# Side-chain swaps in a nanobody against a Streptococcus canis DUF6287 protein

The target was the DUF6287 domain-containing protein from Streptococcus canis.

Target sequence: MDLESIKQGNFSSISGTWRRARDGSTLVFDNQGLTDQSLELSISIVDGNVIGSLKQNDSMTGGSIVVFLPAGVSHPYATNEAPDKSDQTKERIWSGNGIAYDDSDFYYKVGN

Starting nanobody, numbered sequentially rather than by an antibody scheme: EVQLVESGGGLVQAGGSLRLSCVASGITISGALMAWYRQPPGNERDWVATILGETTNYADSVKGRFTVSRDNAKNTLYLQMNSLEPEDTATYYCWDFGKKIWGQGTLVTVSS

The two are predicted to dock like this:
Amino acid sequence: MDLESIKQGNFSSISGTWRRARDGSTLVFDNQGLTDQSLELSISIVDGNVIGSLKQNDSMTGGSIVVFLPAGVSHPYATNEAPDKSDQTKERIWSGNGIAYDDSDFYYKVGN
Amino acid sequence: EVQLVESGGGLVQAGGSLRLSCVASGITISGALMAWYRQPPGNERDWVATILGETTNYADSVKGRFTVSRDNAKNTLYLQMNSLEPEDTATYYCWDFGKKIWGQGTLVTVSS
Repeated sequence: MDLESIKQGNFSSISGTWRRARDGSTLVFDNQGLTDQSLELSISIVDGNVIGSLKQNDSMTGGSIVVFLPAGVSHPYATNEAPDKSDQTKERIWSGNGIAYDDSDFYYKVGN
Repeated sequence: EVQLVESGGGLVQAGGSLRLSCVASGITISGALMAWYRQPPGNERDWVATILGETTNYADSVKGRFTVSRDNAKNTLYLQMNSLEPEDTATYYCWDFGKKIWGQGTLVTVSS
């Protein structure tokens, strides 16, 4: 996972399918971003971190916050009271809106 | 010293409106990832709304009634609360994810 490339709009380092256990949902990336054209992903730098904003294009509601996490990197917003409970030995993508970081909330790369 | 101070709470009749403010000092909140939480009497803090840039997200219980916004010139986060219900009675807190700080809270009481 190459955060500098993602910051510049190059998603090649995370190409493939990512799955979250909480609901079985997937994110699929190619080198240009999400392949699902019903989804809109915007990237910004927040507190020195590469943070995404994800929403459905036809939604009148807001979206979710996305954090891209290299192996060995803890979730930057985790606290002692709400620790990062993911498998931190792996690359993960987190999506959510609250301060809970349970393993089932993280996308892990699958098979591809 | 970094500080968040909530204000604007009070007693309001059901169906009424209030605007809460969260004034930040010692930090600039422009572009920061921030949220509103609330703690009903005798209960845990519940997530209400999150803001990052133009992206806003809401708990289902407040969606369509509450609006989070930010005034960068005043370094202030707002929560506009409309169509208030007795179930909205709580102490409301703002949270800065990057600084990992809470405000001291402002009490909202909604009477029937």

All structures and binding outcomes here were computed, with no measurements behind them.

## G98V and K100P

The first mutant changed two CDR3 residues. Gly98 only grazed target Asp47 and Tyr77, while Lys100 lay against target Tyr77 and Thr79 and hydrogen-bonded to the backbone of Pro76 and Ala78.

The binder bearing these swaps was predicted to underperform the starting sequence, which remained the working design. Val98 reached target Asp47, but Pro100 kept only the Thr79 contact, and binder Leu52 came off target Val46. Proline cannot donate hydrogen bonds, a plausible cost, though valine may have contributed.

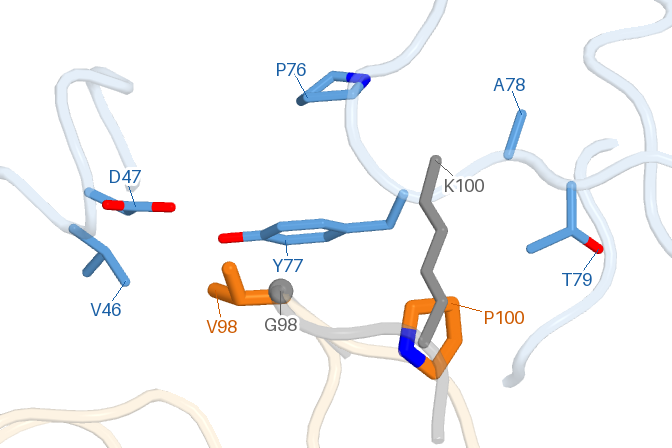
K100P and G98V near target Asp47 and Pro76 to Thr79, with old side chains gray, new ones orange and target residues blue. These views use one predicted model apiece and draw its polar contacts as dashes; some don't hold up in repeat predictions, and the text doesn't count them.

## L52W and K100F

Leu52 in CDR2 rested on target Val46 and Ile65, and binder Lys100 held the target loop from Pro76 to Thr79.

The double change badly hurt predicted binding and was dropped. No reliable pose emerged. Tryptophan may have been too bulky, and phenylalanine lacks lysine's hydrogen-bonding amine, but their effects could not be separated.

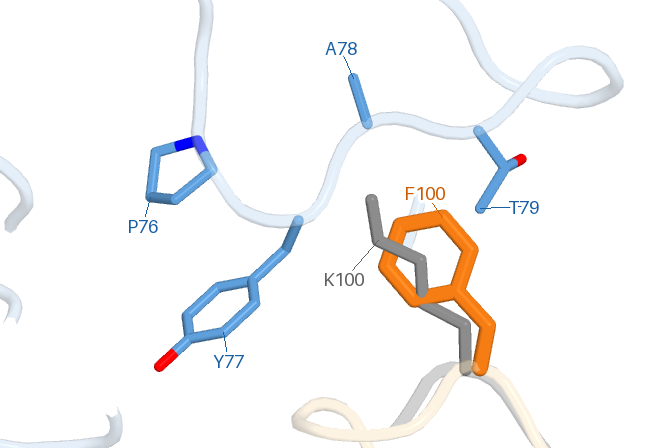
K100F laid onto the earlier design's pose, beside target Pro76, Tyr77, Ala78 and Thr79.

## F97Y and G98R

In CDR3, Phe97 sat against target Tyr77 and Ile99, while neighboring Gly98 lightly brushed target Asp47 and Tyr77.

Relative to the working design, the pair made the modelled interaction weaker and was not kept. Tyr97 retained target Tyr77 and bonded to the Asn97 backbone but lost Ile99. Arg98 made little contact, and binder Lys100 lost its bond to target Ala78. The new hydrogen bond may not have repaid those losses.

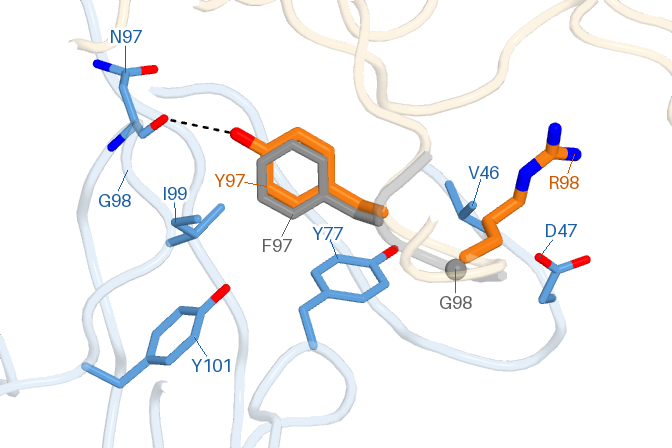
F97Y and G98R with target Asp47, Tyr77, Asn97 and Ile99.

## T50S and F97I

Thr50 in CDR2 had only marginal contact with target Asn97, whereas binder Phe97 leaned on target Tyr77 and Ile99.

With these swaps, predicted binding weakened sharply, and both were discarded. The binder could not be placed with confidence. Isoleucine may be a poor substitute for a broad aromatic face, although the methyl group lost at binder position 50 could also have mattered.

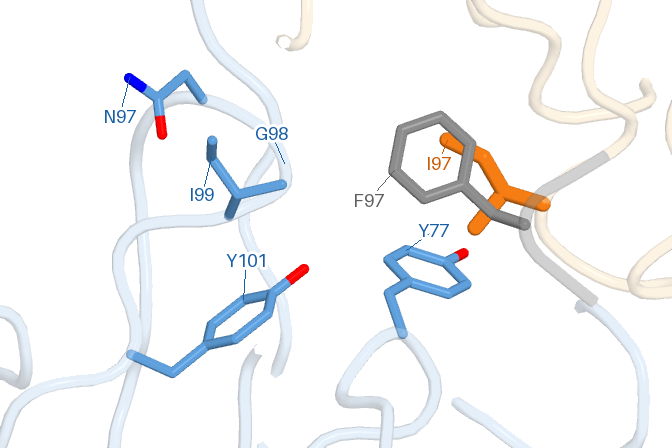
F97I with target Tyr77, Asn97, Gly98, Ile99 and Tyr101.

## K100D

This swap changed only binder Lys100, which touched target Tyr77 and Thr79 and bonded to the Pro76 and Ala78 backbone.

In the K100D mutant, computed recognition of the target was far poorer than in the working design, so lysine stayed. There was no trustworthy pose to inspect. Aspartate is short and negative, and probably could neither lie along the loop nor donate hydrogen bonds to its carbonyl oxygens.

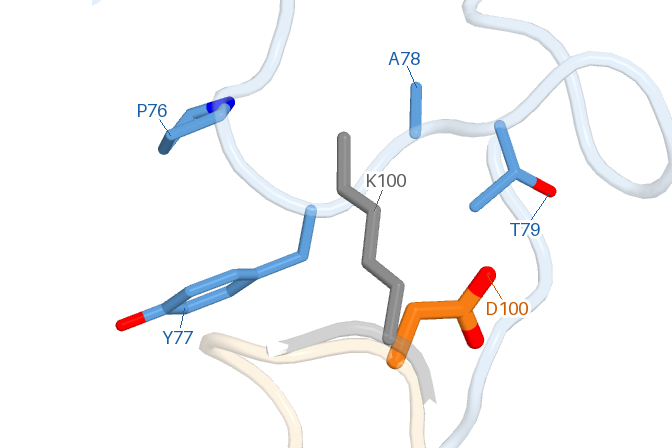
K100D beside the target loop from Pro76 to Thr79.

## T28S and G53E

Neither Thr28 in CDR1 nor Gly53 in CDR2 had a steady contact with the target.

Together, the swaps left predicted affinity about as it was and were not carried forward. Ser28 still had no steady partner, and Glu53 only skimmed target Ser44. Both side chains probably remained mostly in solvent, where polar groups cost and contribute little.

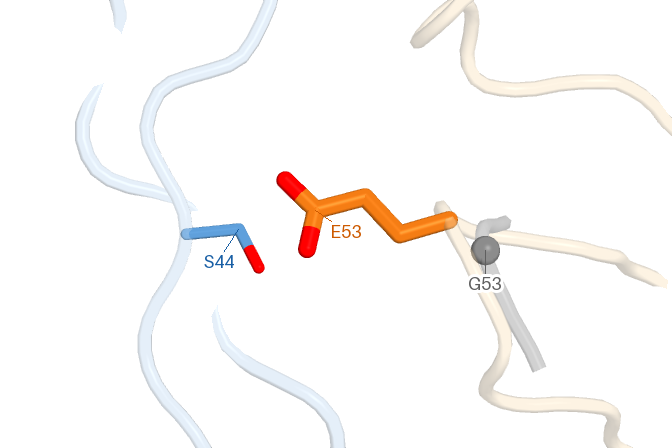
G53E near target Ser44.

## T55Q

Thr55 in CDR2 rested against Ser53 on a target strand.

The binder bearing T55Q outperformed the working design in the prediction and took its place. Gln55 touched the same serine, so the contacts did not explain the gain. A longer, more flexible polar side chain may simply have fitted this surface more comfortably.

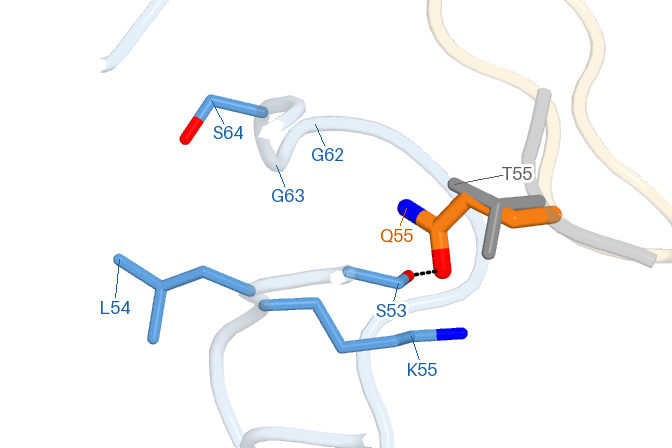
T55Q with target Ser53 to Lys55 and Gly62 to Ser64.

## N57Y

Asn57 in CDR2 lay on target Gly63 and hydrogen-bonded to target Asn97.

The N57Y change hurt predicted binding and was set aside. Tyr57 actually spread further, covering target Lys55, Gly63, Ser64, Ile65 and Asn97 and bonding to Ser53. However, the bond to Asn97 disappeared, and binder Gln55 lost its contact with target Ser53. The hydroxyl may have competed with that glutamine for the serine.

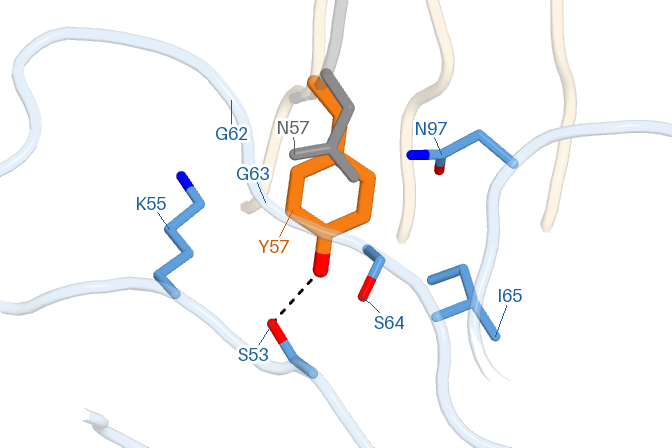
N57Y with target Ser53, Lys55, Gly62 to Ile65 and Asn97.

## L33V and L52K

Leu33 in CDR1 touched target Ile65 and Tyr77, and Leu52 in CDR2 touched target Val46 and Ile65.

Relative to the working design, these swaps made the predicted interaction much weaker, and neither was kept. No dependable bound structure resulted. Shortening one leucine while putting a charge in place of the other probably left the target's hydrophobic patch poorly covered.

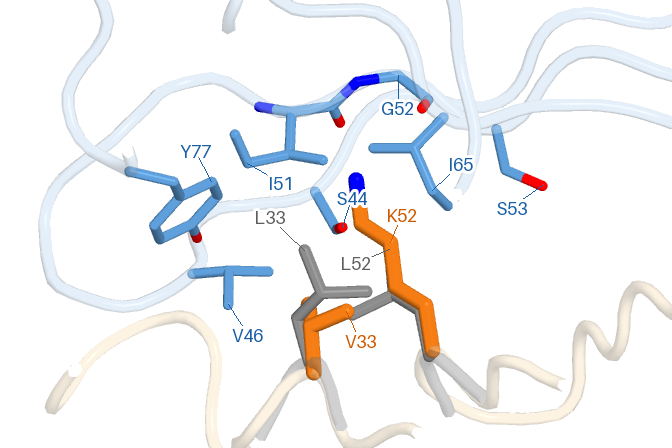
L52K and L33V laid onto the earlier design's pose, near target Val46, Ile51, Ile65 and Tyr77.

## L52M and F97Y

Binder Leu52 met target Val46 and Ile65, while binder Phe97 now lay against target Tyr77, Gly98 and Ile99.

With this pair, modelled binding weakened, so the working design stood. Met52 added contacts with target Ile51 and Ser53. Tyr97 kept target Tyr77 and Ile99, lost Gly98 and again bonded to the Asn97 backbone. The contacts gave no clear explanation, though ordering a flexible methionine or burying a hydroxyl could each carry a cost.

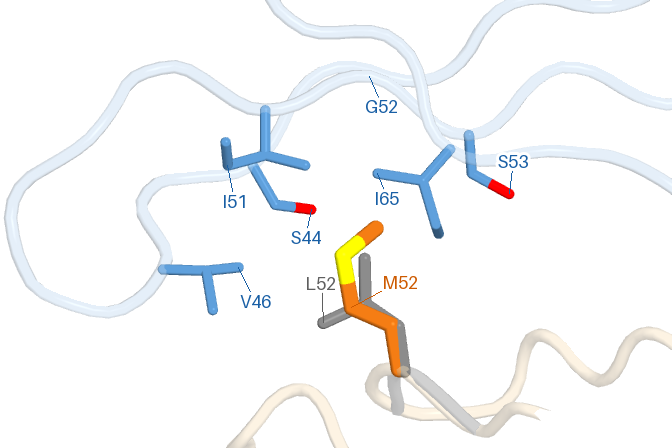
L52M with target Val46, Ile51, Ser53 and Ile65.

## T50D and K100L

In the working design, Thr50 hydrogen-bonded to the backbone of target Asn97. Binder Lys100 bonded to the backbone of target Pro76 and Ala78 while lying along Tyr77 and Thr79.

Predicted recognition was far poorer in this mutant, which was dropped. Asp50 touched target Ile65 and bonded to Asn97, and other CDR2 contacts appeared, though binder Trp95 lost target Thr79. Leu100 preserved lysine's packing but not its hydrogen bonds. That suggested packing alone was insufficient there, although a carboxylate beside target Ile65 may also have been costly.

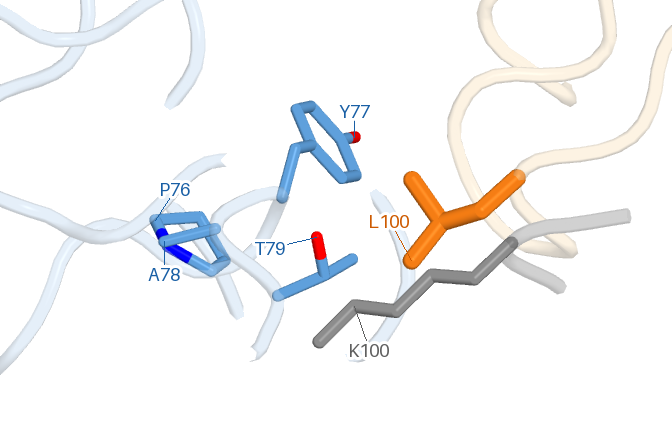
K100L with target Pro76, Tyr77, Ala78 and Thr79.

## T50I and F97L

These swaps replaced binder Thr50, bonded to the target Asn97 backbone, and binder Phe97, seated on target Tyr77, Gly98 and Ile99.

They greatly weakened expected affinity and were discarded. The model gave no convincing pose. Both replacements were hydrophobic, but that apparently could not make up for losing a hydroxyl, an aromatic ring or both.

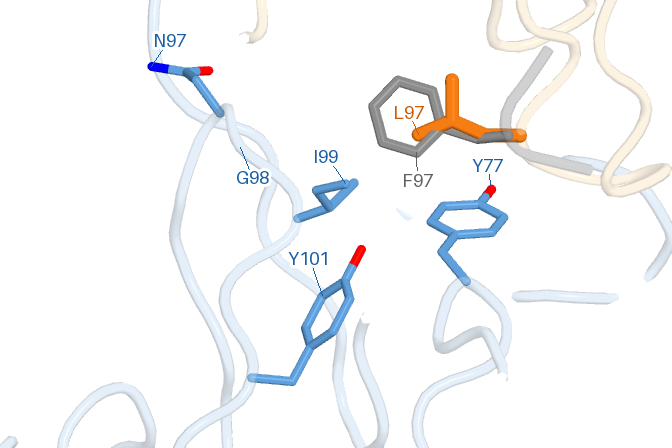
F97L with target Tyr77, Asn97, Gly98, Ile99 and Tyr101.

## L33M

Leu33 in CDR1 was nestled against target Ile65 and Tyr77.

The binder bearing L33M was predicted to underperform the working design and was not adopted. Met33 kept the same partners, but binder Gln55 lost target Ser53, and binder Phe97 lost target Ile99. The longer, unbranched chain may have shifted how the surrounding loops sat on the target.

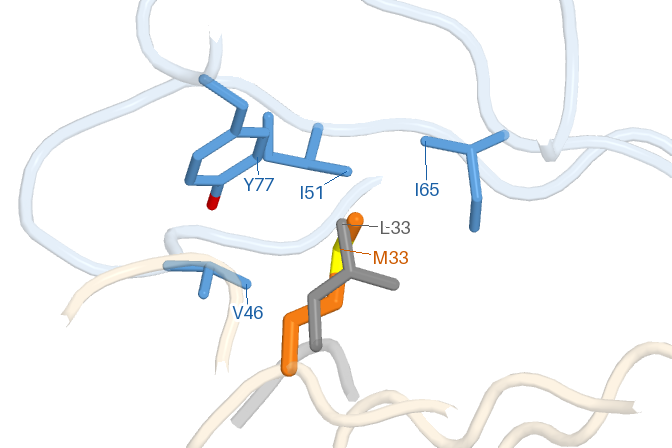
L33M with target Val46, Ile51, Ile65 and Tyr77.

## L33I and N57F

Binder Leu33 touched target Ile65 and Tyr77, while binder Asn57 touched target Gly63 and bonded to Asn97.

The combined change helped predicted binding, and this mutant became the working design. Ile33 added target Val46 and Ile51, and Phe57 covered target Ser53, Lys55, Gly63, Ser64 and Ile65. Nearby, binder Thr50 gained a hydrogen bond to target Asn97, binder Phe97 traded target Ile99 for Ile65, and binder Leu52 left target Val46.

Isoleucine's branching may have suited the hydrophobic patch, while phenylalanine offered a ring without tyrosine's hydroxyl. Neither swap was tested alone, so the gain belonged to the pair.

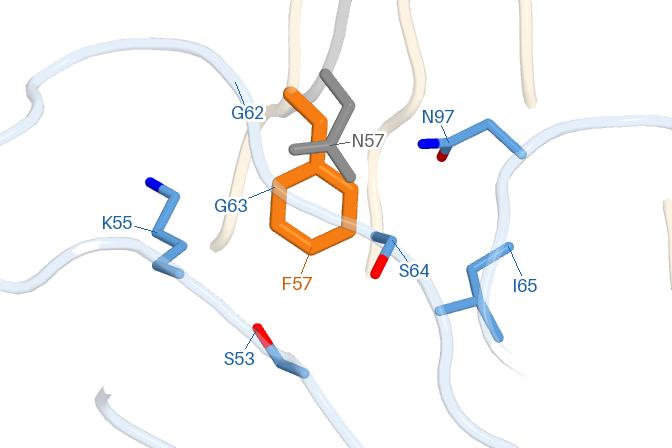
N57F with target Ser53, Lys55, Gly62 to Ile65 and Asn97.

## T56S and F97T

Thr56 in CDR2 bonded through its backbone to target Lys55, and Phe97 in CDR3 rested on target Ile65 and Tyr77.

Relative to the working design, the swaps made the computed interaction weaker and were left behind. Ser56 kept the backbone bond, but Thr97 reached only target Tyr77. Binder Ile33 lost target Ile51, and binder Thr50 lost its contact with target Ile65 and its bond to Asn97. Removing the ring may have loosened this cluster, though a serine effect was not excluded.

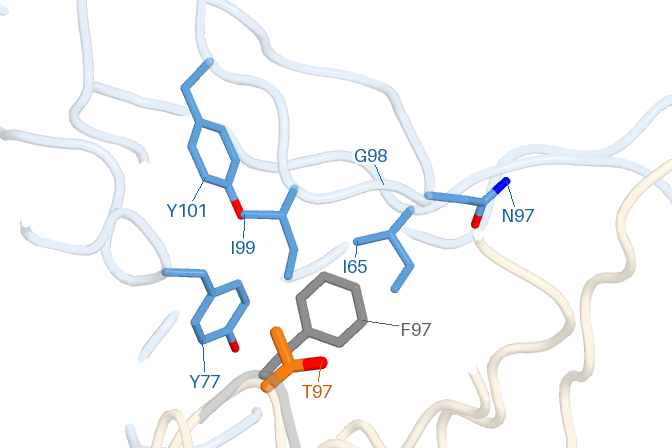
F97T with target Ile65, Tyr77, Asn97 and Ile99.

## I33V and Q55T

Binder Ile33 contacted target Val46, Ile51, Ile65 and Tyr77, and binder Gln55 now hydrogen-bonded to target Lys55.

With both shortened, predicted binding weakened, so the longer residues stayed. Val33 no longer reached target Ile51, and Thr55 only grazed target Ser53 and Lys55. Lost reach was a plausible cause at either site, consistent with the earlier preference for glutamine over threonine.

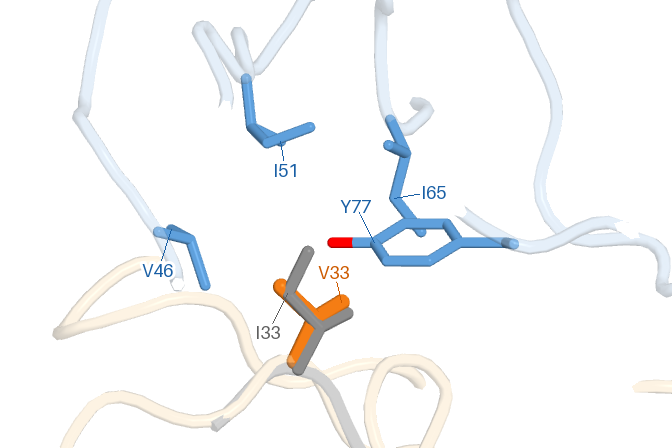
I33V with target Val46, Ile51, Ile65 and Tyr77.

## G53L and W95Y

Gly53 in CDR2 still had no steady partner, while Trp95 in CDR3 lay against target Thr79 and Ile99.

In this mutant, predicted recognition improved, and it became the working design. Leu53 reached target Val46, Tyr95 kept only target Ile99, and binder Phe97 regained Ile99. Binder Ile33 lost target Ile51, and binder Gln55 lost its bond to target Lys55. Leucine may have added hydrophobic cover that glutamate had not, or the smaller ring at position 95 may have let CDR3 settle.

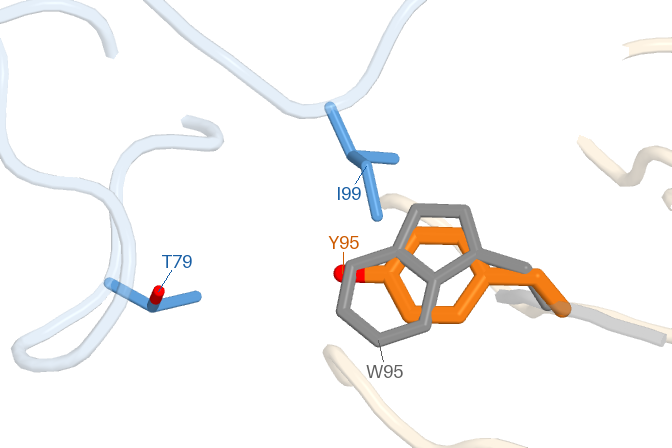
W95Y with target Thr79 and Ile99.

## F57N and G98R

Binder Phe57 spanned target Ser53, Lys55 and Gly63 to Ile65, whereas binder Gly98 scarcely met target Asp47 and Tyr77.

The pair severely weakened predicted affinity and was rejected. Asn57 kept only target Gly63. Arg98 touched target Val46 and formed a salt bridge with Asp47, but binder Leu52 and Leu53 lost target Ile65 and Val46, respectively, and binder Thr50 lost its bond to target Asn97. The salt bridge apparently could not offset so much lost CDR2 contact.

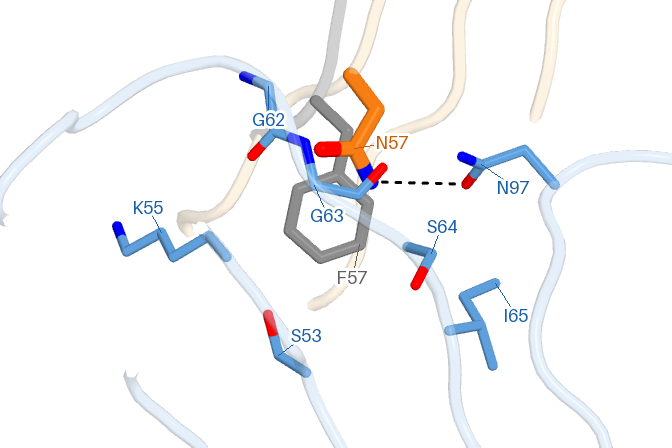
F57N with target Ser53, Lys55, Gly62 to Ile65 and Asn97.

## Y58E

Tyr58 in CDR2 shared a backbone-to-backbone hydrogen bond with target Gly62.

The binder bearing Y58E was predicted to perform much like the working design, which was retained. Glu58 kept the bond, while binder Tyr37 gained contact with target Ile99 and binder Leu52 lost target Ile65. The side chain probably mattered little because this position engaged the target through its main chain.

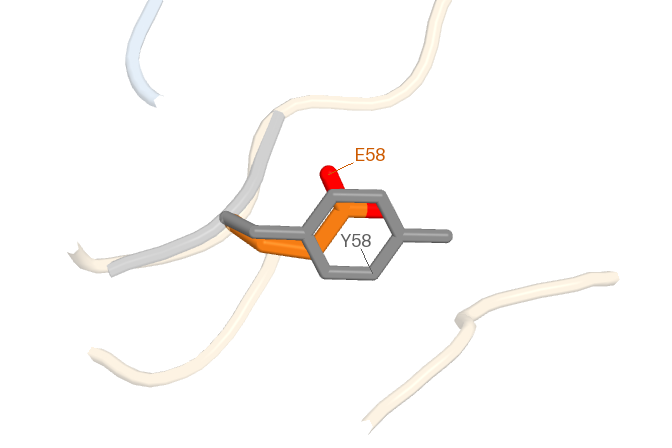
Y58E, with no target residue close enough to be drawn.

## The resulting design and what this target wants

The best design overall carried L33I, G53L, T55Q, N57F and W95Y. It was predicted to bind far better than the start, with a confidently modelled interface.

Final sequence: EVQLVESGGGLVQAGGSLRLSCVASGITISGAIMAWYRQPPGNERDWVATILLEQTFYADSVKGRFTVSRDNAKNTLYLQMNSLEPEDTATYYCYDFGKKIWGQGTLVTVSS

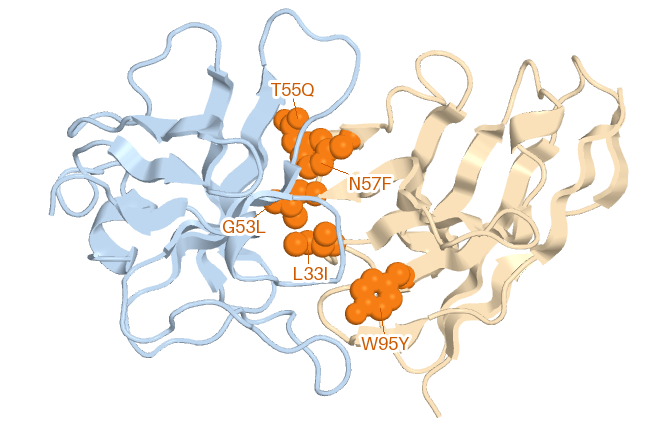
The whole final complex, with the target pale blue, the binder pale orange and side chains that differ from the start as orange spheres.

The predictions favored hydrophobic cover over target Val46, Ile51, Ile65 and Tyr77, supplied by binder Ile33, Leu52, Leu53 and Phe97. Binder Tyr95, Phe97 and Trp102 gathered around target Ile99. Along target Ser53, Lys55 and Gly63 to Ile65, the preferred binder residues were a long polar glutamine at 55 and a plain aromatic ring at 57. Of the retained swaps, only T55Q was shown to help by itself.

The favored polar contacts came from binder Lys100, bonding to the target Pro76 and Ala78 backbone, and binder Thr50, bonding to target Asn97. Binder positions 56 and 58 contributed through their backbones, and 58 tolerated glutamate.

The predictions argued against binder Asp100, Met33 and Tyr57 individually. Every mutant that replaced binder Lys100, Phe97, Leu52, Thr50 or Gly98, or put valine at 33, also fared worse, though nearly all of that evidence came from paired swaps. An added hydrogen bond or salt bridge was no guarantee of better predicted binding, particularly when existing packing was lost along with it.